Engineer: A tyrosine lies amid glutamates, lysines and a leucine on the helical surface of our target, rubrerythrin from Thermincola. The binder is an 85-residue minibinder.

The target sequence is MNTETLTEKEIAQMAIDIEERGVRFYTGVAEMFNREEVKLAFYKLAEEEKEHARTFRQLFASLEPESSLEDVKTVEYLKAIIHSTVFPEGREEAVLQQIKTPAEALHVGIQAEKDAILFYQEMYNKSRSPKVKEVLSRLLEEEKLHLVDLRNYIDEMK

The starting binder is MRRRRRRNRRNRRRIHRLQEALMPFAQDDLSRRVLRLLSRFLERHLDAFDDRFWEAVARIIRASSGDIELLFEIYDLARREVRRR

Here is the predicted structure of the unmutated complex.
């Protein structure tokens, strides 16, 4: 059963959770492999996800507690994204245990970035706040660049 | 052969100077680890880096506020040079 609404603070917390899972995943991958270029790529991705989490925390602090997203279809969609992510319920350690190559980790990263892009695009489309839209526009641009970087890394790290 | 060996010796010296220039910006454990990884990556690919690469590195350092992002920018540039070979 889907809730009738989500507050903007609840949605921002979901975004923070997405980013924090990414940080733990990319850091874990960096620690698994000994090749310099692999470690450098995944430490960089982890640092970028940390910066995104900081951005959402700042946004979270600026939101009114009672501000809500009342579009039921949007709430259902955002929840479906969260429950269908690569790391449902924060299970990044289980995913790490199954990874054998840097390329496998990069493919997992691509799916995670796609999930984030879908989530942030819907927040952007439904927000009436120019400040929220500005933050999301910047983060969407950065997440799309991450997707390109991940694709390029796959070609480099086969 | 002579030109490749001269370039490699010059690049090894440039990597050493880069490490010295970046050490003030690598004061925590992660930054120091990233600097070491970057140095090893550059040393593995000594023949990939020409004067234009090193000029671009110098520009990155001059434009930087001196955080870990500087190290990753240099890595991205180096990675692209290695791919062009």
């Amino acid at each position: 059963m889907n809730t009738e609404t989500l507050t903007e603070k609840e949605i921002a917390q979901m975004a923070i959770d997405i980013e924090e899972r990414g940080v733990r995943f990319y850091t874990g991958v960096a620690e698994m492999f000994n090749r310099e270029e692999v470690k450098l790529a995944f430490y960089k991705l982890a640092e970028e996800e940390k910066e995104h989490a900081r951005t959402f925390r700042q946004l979270f602090a600026s939101l009114e507690p009672e501000s809500s997203l009342e579009d039921v279809k949007t709430v259902e969609y955002l929840k479906a994204i969260i429950h269908s992510t690569v790391f449902p319920e924060g299970r990044e350690e289980a995913v790490l245990q199954q990874i054998k190559t840097p390329a496998e980790a990069l493919h997992v990263g691509i799916q995670a970035e796609k999930d984030a892009i879908l989530f942030y695009q819907e927040m952007y489309n439904k927000s009436r706040s120019p400040k929220v839209k500005e933050v999301l526009s910047r983060l969407l641009e950065e997440e799309k660049l991450h997707l390109v970087d991940l694709r390029n890394y796959i070609d480099e790290m086969k | 052969m002579r030109r490749r060996r001269r370039r490699n010796r010059r690049n090894r010296r440039r990597i050493h100077r880069l490490q010295e220039a970046l050490m003030p910006f690598a004061q925590d454990d992660l930054s120091r680890r990233v600097l070491r990884l970057l140095s090893r990556f550059l040393e593995r690919h000594l023949d990939a880096f020409d004067d234009r690469f090193w000029e671009a590195v110098a520009r990155i350092i001059r434009a930087s506020s001196g955080d870990i992002e500087l190290l990753f920018e240099i890595y991205d540039l180096a990675r692209r040079e290695v791919r062009r070979r």

How do we judge a substitution?

Analyst: Each trial is compared with the reference, the best design so far. All structures are modelled, and every effect on binding comes from a computed interface score rather than an experiment. That tyrosine is the target's Tyr43, and the binder faces its surroundings with helices 2 and 4.

Engineer: The first trial combines Arg33Asp, Phe41Met, Phe72Val and Arg83Asn in the binder. What do the original residues touch?

Analyst: Arg33 forms a salt bridge with the target's Glu31 and lies against Tyr43, hydrogen bonding to it. Phe41 touches the target's Glu37, Phe72 covers its Tyr43, Lys44 and Glu47, and Arg83 pairs with its Glu156. Computed binding goes down sharply, and no reliable complex emerges. Lost aromatic surface and altered charges could both matter, but no single substitution can be blamed.

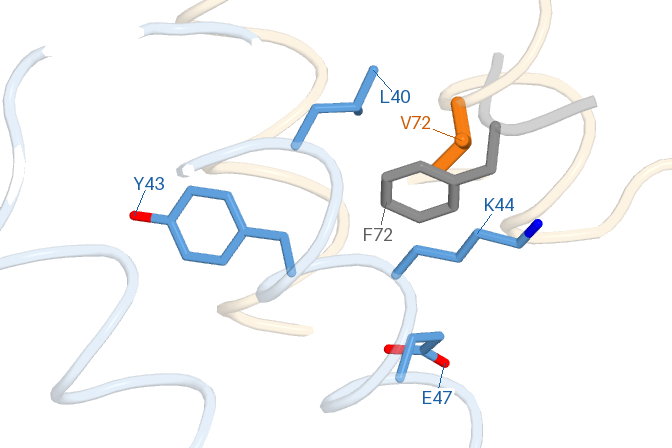
Phe72Val beside target Leu40, Tyr43, Lys44 and Glu47, with the old side chain gray, the new one orange and target residues blue. In every panel, a dashed line is a polar contact in that particular model; the text follows the consensus of the predictions, so the two can differ.

Engineer: What about Arg33Lys, Phe72Tyr, Tyr75Asp and Arg83Gln together?

Analyst: The newcomer among these positions is the binder's Tyr75, which rests against the target's Glu37 and Leu40 and hydrogen bonds to the Glu37 backbone. This variant is predicted to bind far more weakly, and its placement is too uncertain to describe. Aspartate would trade a ring for a negative charge near a target glutamate, a plausible liability, though the other changes confound that reading.

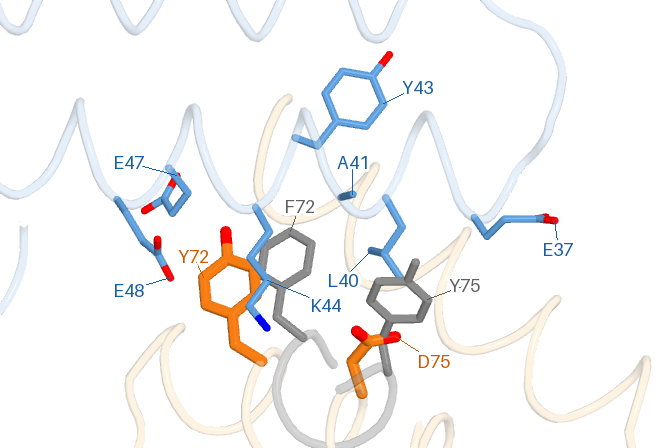
Phe72Tyr and Tyr75Asp with target Glu37, Leu40, Ala41, Tyr43, Lys44, Glu47 and Glu48.

Engineer: And Leu37Phe alone?

Analyst: The binder's Leu37, on helix 2, nestles among the target's Glu36, Lys39, Leu40 and Tyr43. The substitution is expected to reduce affinity greatly, leaving no trustworthy binding arrangement. Both residues are hydrophobic, so I infer a problem of shape: a broad, rigid ring may not fit where leucine does.

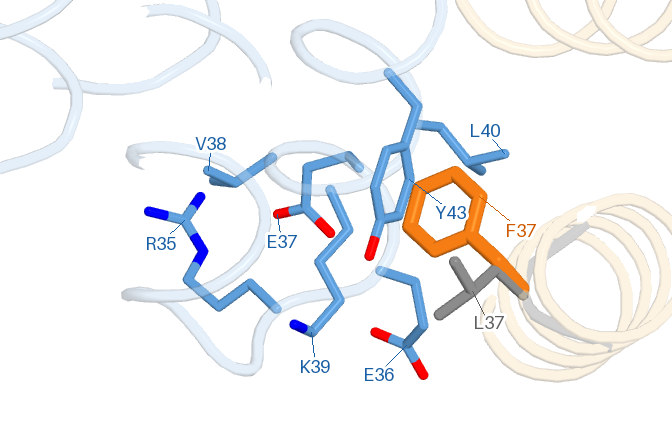
Leu37Phe, overlaid on the earlier design's pose, with the target stretch from Arg35 to Leu40 and Tyr43.

Engineer: How does Arg83Gln fare by itself?

Analyst: Arg83, near the binder's C-terminus on helix 4, touches the target's Glu156 and forms a salt bridge with it. Computed binding is about unchanged, so the reference stays. Glutamine keeps the contact without the charge pairing. Perhaps water already screens that bridge, leaving it little to contribute. This also makes Arg83Gln an unlikely sole cause of the second trial's result.

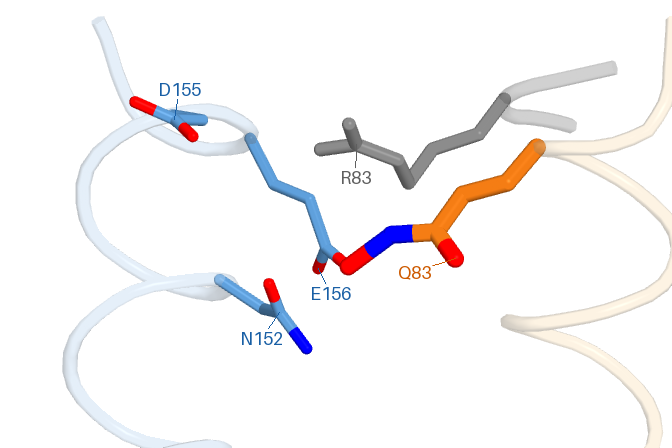
Arg83Gln near target Asn152, Asp155 and Glu156.

Engineer: What happens with Leu30Met?

Analyst: The binder's Leu30, on helix 2, contacts the target's Tyr43 and Glu47. The variant is superior by the score and becomes the reference. Met30 keeps Tyr43 but no longer touches Glu47, so added contacts do not explain the gain. Its flexible, sulfur-containing chain may simply settle better against the aromatic ring.

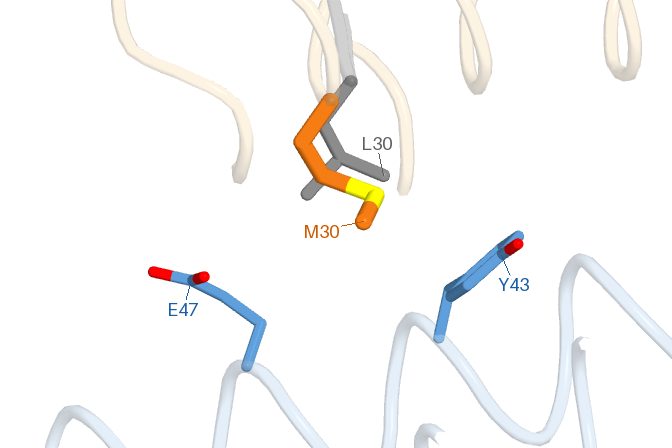
Leu30Met with target Tyr43 and Glu47.

Engineer: With Met30 in place, what does Tyr75Phe do?

Analyst: It removes the hydroxyl from the helix 4 ring that lies on the target's Glu37 and Leu40 and hydrogen bonds to the Glu37 backbone. This design is predicted to bind more tightly, and it takes over as the reference. Phe75 loses the hydrogen bond, keeps both neighbors and also reaches the target's Ala41. The ring's nonpolar fit seems to be what counts. A hydroxyl must shed water to enter an interface, and a hydrogen bond does not always repay that cost.

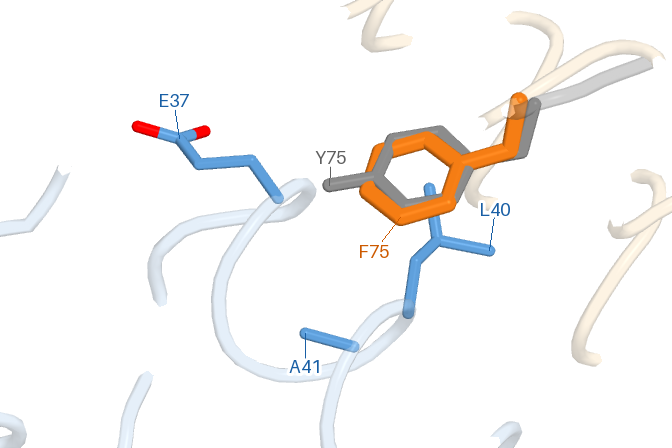
Tyr75Phe with target Glu37, Leu40 and Ala41.

Engineer: How about Ile68Leu?

Analyst: The binder's Ile68, on helix 4, leans against the target's Glu47. Expected affinity stays roughly level, and the substitution is not kept. Leu68 touches the same glutamate, while the binder's Asp76 picks up side-chain packing with the target's Lys44. The two isomers apparently offer Glu47 much the same hydrophobic surface.

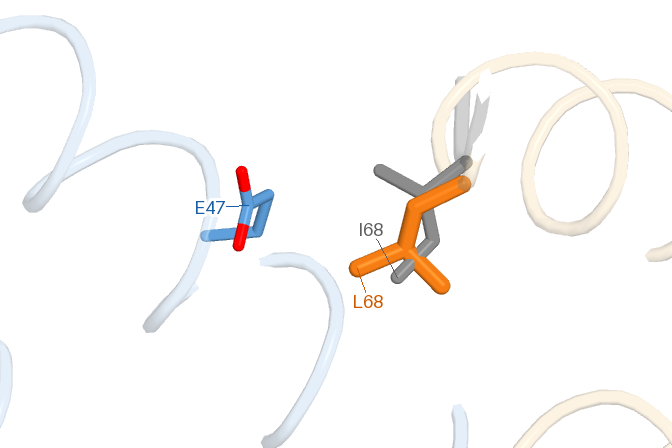
Ile68Leu beside target Glu47.

Engineer: Suppose Ile68Leu comes with Asp28Thr, Arg62Asp and Val82Ile.

Analyst: Of those binder residues, only Ile68 steadily touches the target. Asp28 is in a loop, Arg62 on helix 3 and Val82 on helix 4. Computed binding goes up, and all four substitutions enter the reference. Leu68 still meets Glu47, the other three still have no lasting target contact, and the binder's Phe41 now reaches the target's Leu40. A subtle shift in the helices could be responsible, but the contacts leave the cause open. Ile68Leu was neutral alone, and none of the others is isolated.

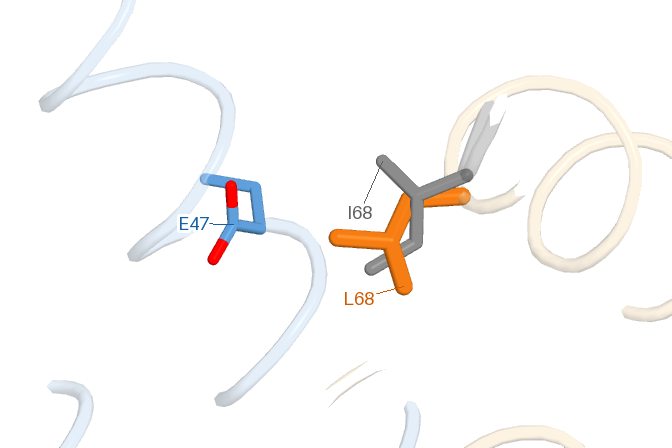
Ile68Leu, one of this trial's substitutions, beside target Glu47.

Engineer: What follows from Phe72Ile?

Analyst: The binder's Phe72 spreads from helix 4 across the target's Tyr43, Lys44 and Glu47. The variant is far inferior by the score, with no dependable docked structure. Here the change stands alone, so hydrophobicity evidently is not enough. A flat ring can probably cover the tyrosine and the carbon stems of the charged residues as a short, branched chain cannot. The earlier valine variant fits that idea. The tyrosine variant also fared badly despite its ring, perhaps because of its hydroxyl or the accompanying substitutions.

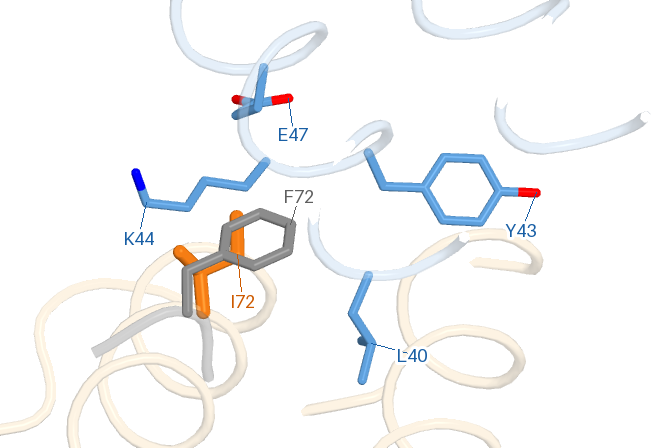
Phe72Ile with target Leu40, Tyr43, Lys44 and Glu47.

Engineer: And Arg83Ile?

Analyst: In the reference, the binder's Arg83 still makes its salt bridge with the target's Glu156. Predicted binding hardly moves, so arginine stays. Isoleucine touches Glu156 without any charge pairing. Since polar glutamine and nonpolar isoleucine both serve, this position appears undemanding.

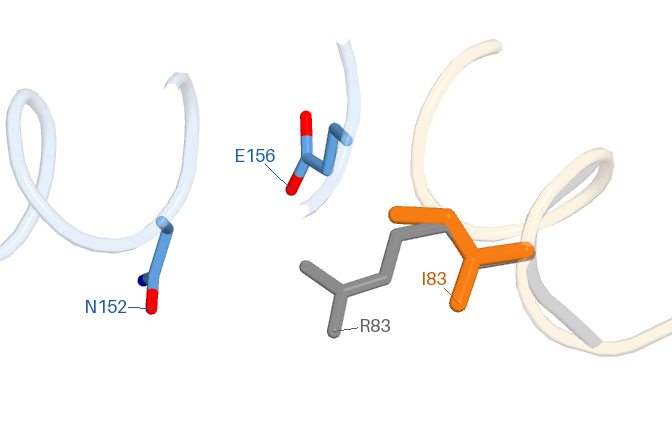
Arg83Ile near target Asn152 and Glu156.

Engineer: What does Asp76Glu change?

Analyst: The binder's Asp76 lies against the target's Lys44 and forms a salt bridge with it. The variant is about equal by the score and is not adopted. Glu76 preserves that pairing and, being longer, adds a hydrogen bond to the target's Tyr153. The new bond may be offset by the cost of ordering a more flexible side chain.

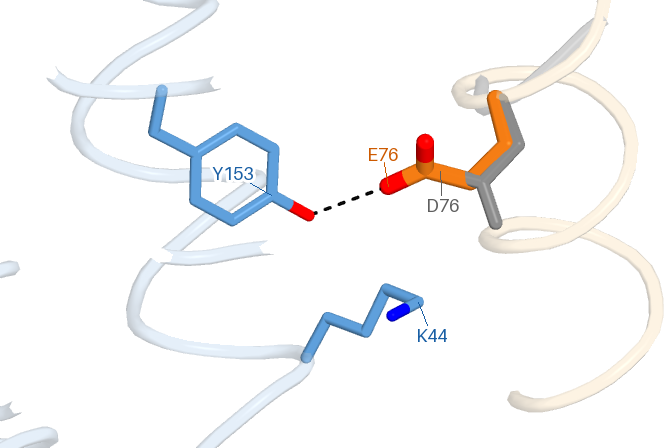
Asp76Glu with target Lys44 and Tyr153.

Engineer: Back on helix 2, what about Leu37Ile?

Analyst: The binder's Leu37 still sits among the target's Glu36, Lys39, Leu40 and Tyr43. Affinity is expected to be much the same, and leucine is retained. Isoleucine meets all of those partners. Nearby, the binder's Val34, Leu38 and Phe41 gain contact with the target's Tyr43, Leu40 and Glu36, respectively. Set beside the phenylalanine result, this suggests room for an aliphatic chain of leucine's size, with some freedom in branching.

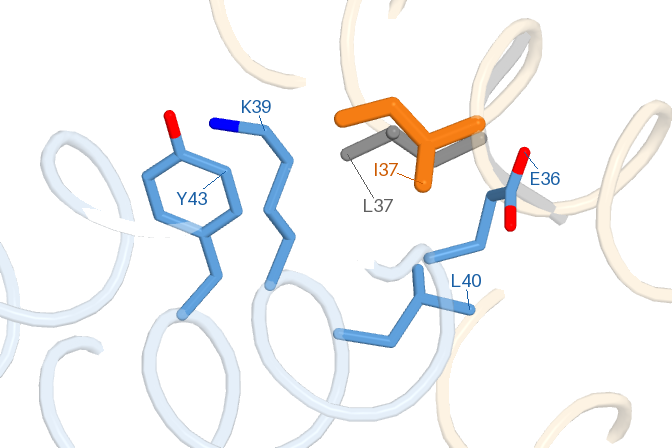
Leu37Ile with target Glu36, Lys39, Leu40 and Tyr43.

Engineer: Now take Leu37Ala, Phe41Thr, Asp76Asn and Arg79Lys together.

Analyst: The binder's Leu37 occupies that same niche, Phe41 touches the target's Glu37 and Leu40, and Asp76 pairs with its Lys44. Arg79 rests on the target's Tyr153 and bridges to Glu156, though it sits close to the like-charged Lys44. Computed binding falls steeply, and the model cannot place the binder with confidence. Shrinking two hydrophobic residues probably strips cover from Leu40, while asparagine cannot form a salt bridge. Their separate shares are unknown.

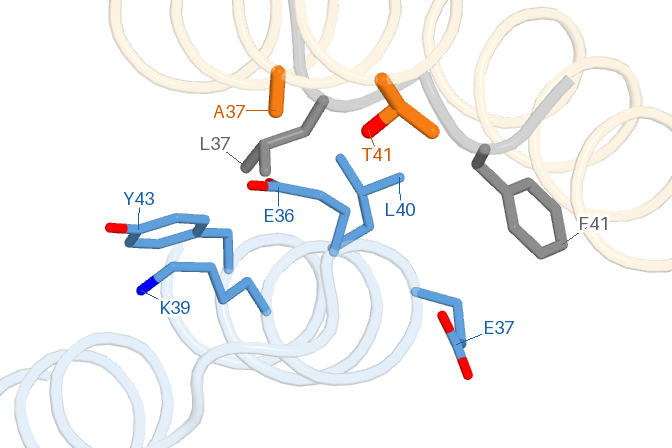
Leu37Ala and Phe41Thr with target Glu36, Glu37, Lys39, Leu40 and Tyr43.

Engineer: What about Met30Leu, Arg33Glu, Phe41Tyr and Leu68Ile?

Analyst: On the binder, Met30 touches the target's Tyr43, Arg33 bonds with Glu31 and Tyr43, Phe41 lies on Glu37 and Leu40, and Leu68 meets Glu47. Predicted affinity is essentially unaltered, so the reference holds. Glu33 loses the salt bridge and hydrogen bond and only grazes the target's Lys39 and Tyr43. Leu30 regains Glu47, Tyr41 and Ile68 keep their predecessors' partners, and the binder's Val34 comes against Tyr43. Gains and losses may cancel, but Arg33 seems dispensable in this setting, which cautions against blaming its replacement for the first two trials.

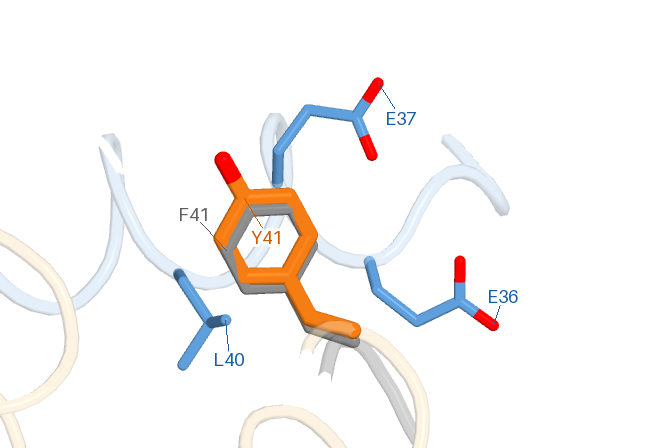
Phe41Tyr with target Glu36, Glu37 and Leu40.

Engineer: And Leu38Gly?

Analyst: The binder's Leu38, on helix 2, only brushes the target's Leu40. The substitution is expected to reduce affinity and is dropped. Gly38 is similarly marginal, but the binder's Phe41 loses Leu40, and Phe75 loses the target's Glu37 and Ala41. New contacts from the binder's Val34 to Leu40 and Arg79 to Glu156 do not compensate. Leu38 probably supports the neighboring rings, and glycine also tends to destabilize helices.

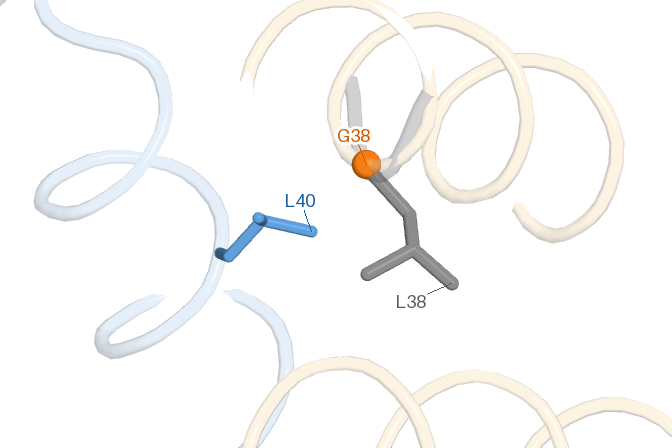
Leu38Gly beside target Leu40.

Engineer: Which design comes out best overall?

Analyst: The one carrying Asp28Thr, Leu30Met, Arg62Asp, Ile68Leu, Tyr75Phe and Val82Ile. It is predicted to bind far more tightly than the start, with a confidently modelled interface.

Its sequence is MRRRRRRNRRNRRRIHRLQEALMPFAQTDMSRRVLRLLSRFLERHLDAFDDRFWEAVARIIDASSGDLELLFEIFDLARREIRRR

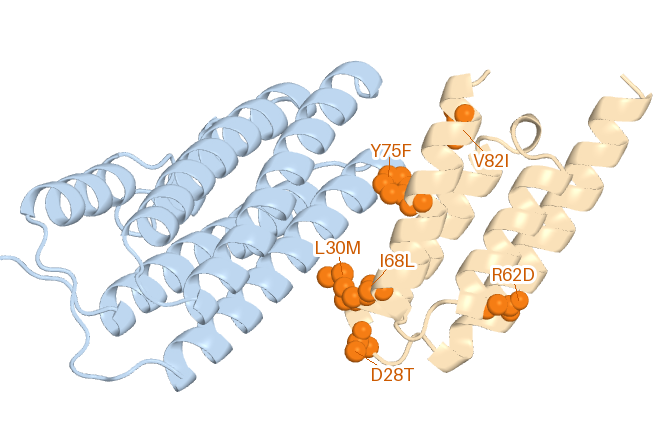
The final complex, with the target pale blue, the binder pale orange and side chains that differ from the start as orange spheres.

Engineer: So what does this target want from a binder?

Analyst: The predictions favor close nonpolar cover around the target's Leu40 and Tyr43. On the binder, that means leucine or isoleucine at 37, phenylalanine at 72 and 75, and methionine at 30, with Leu38 in support. Position 41 keeps its contacts as phenylalanine or tyrosine, and 68 accepts leucine or isoleucine.

Around that core, either acidic residue at 76 pairs with the target's Lys44. The binder's Arg40 and Arg44 bridge to the target's Glu36, and Arg79 to Glu156, though none is tested alone. The charge at 83 appears optional, as it may be at 33. The predictions argue against phenylalanine at 37, isoleucine at 72, glycine at 38 and combinations that shrink the hydrophobic core, and at 75 they favor the plain ring over the hydrogen-bonding one.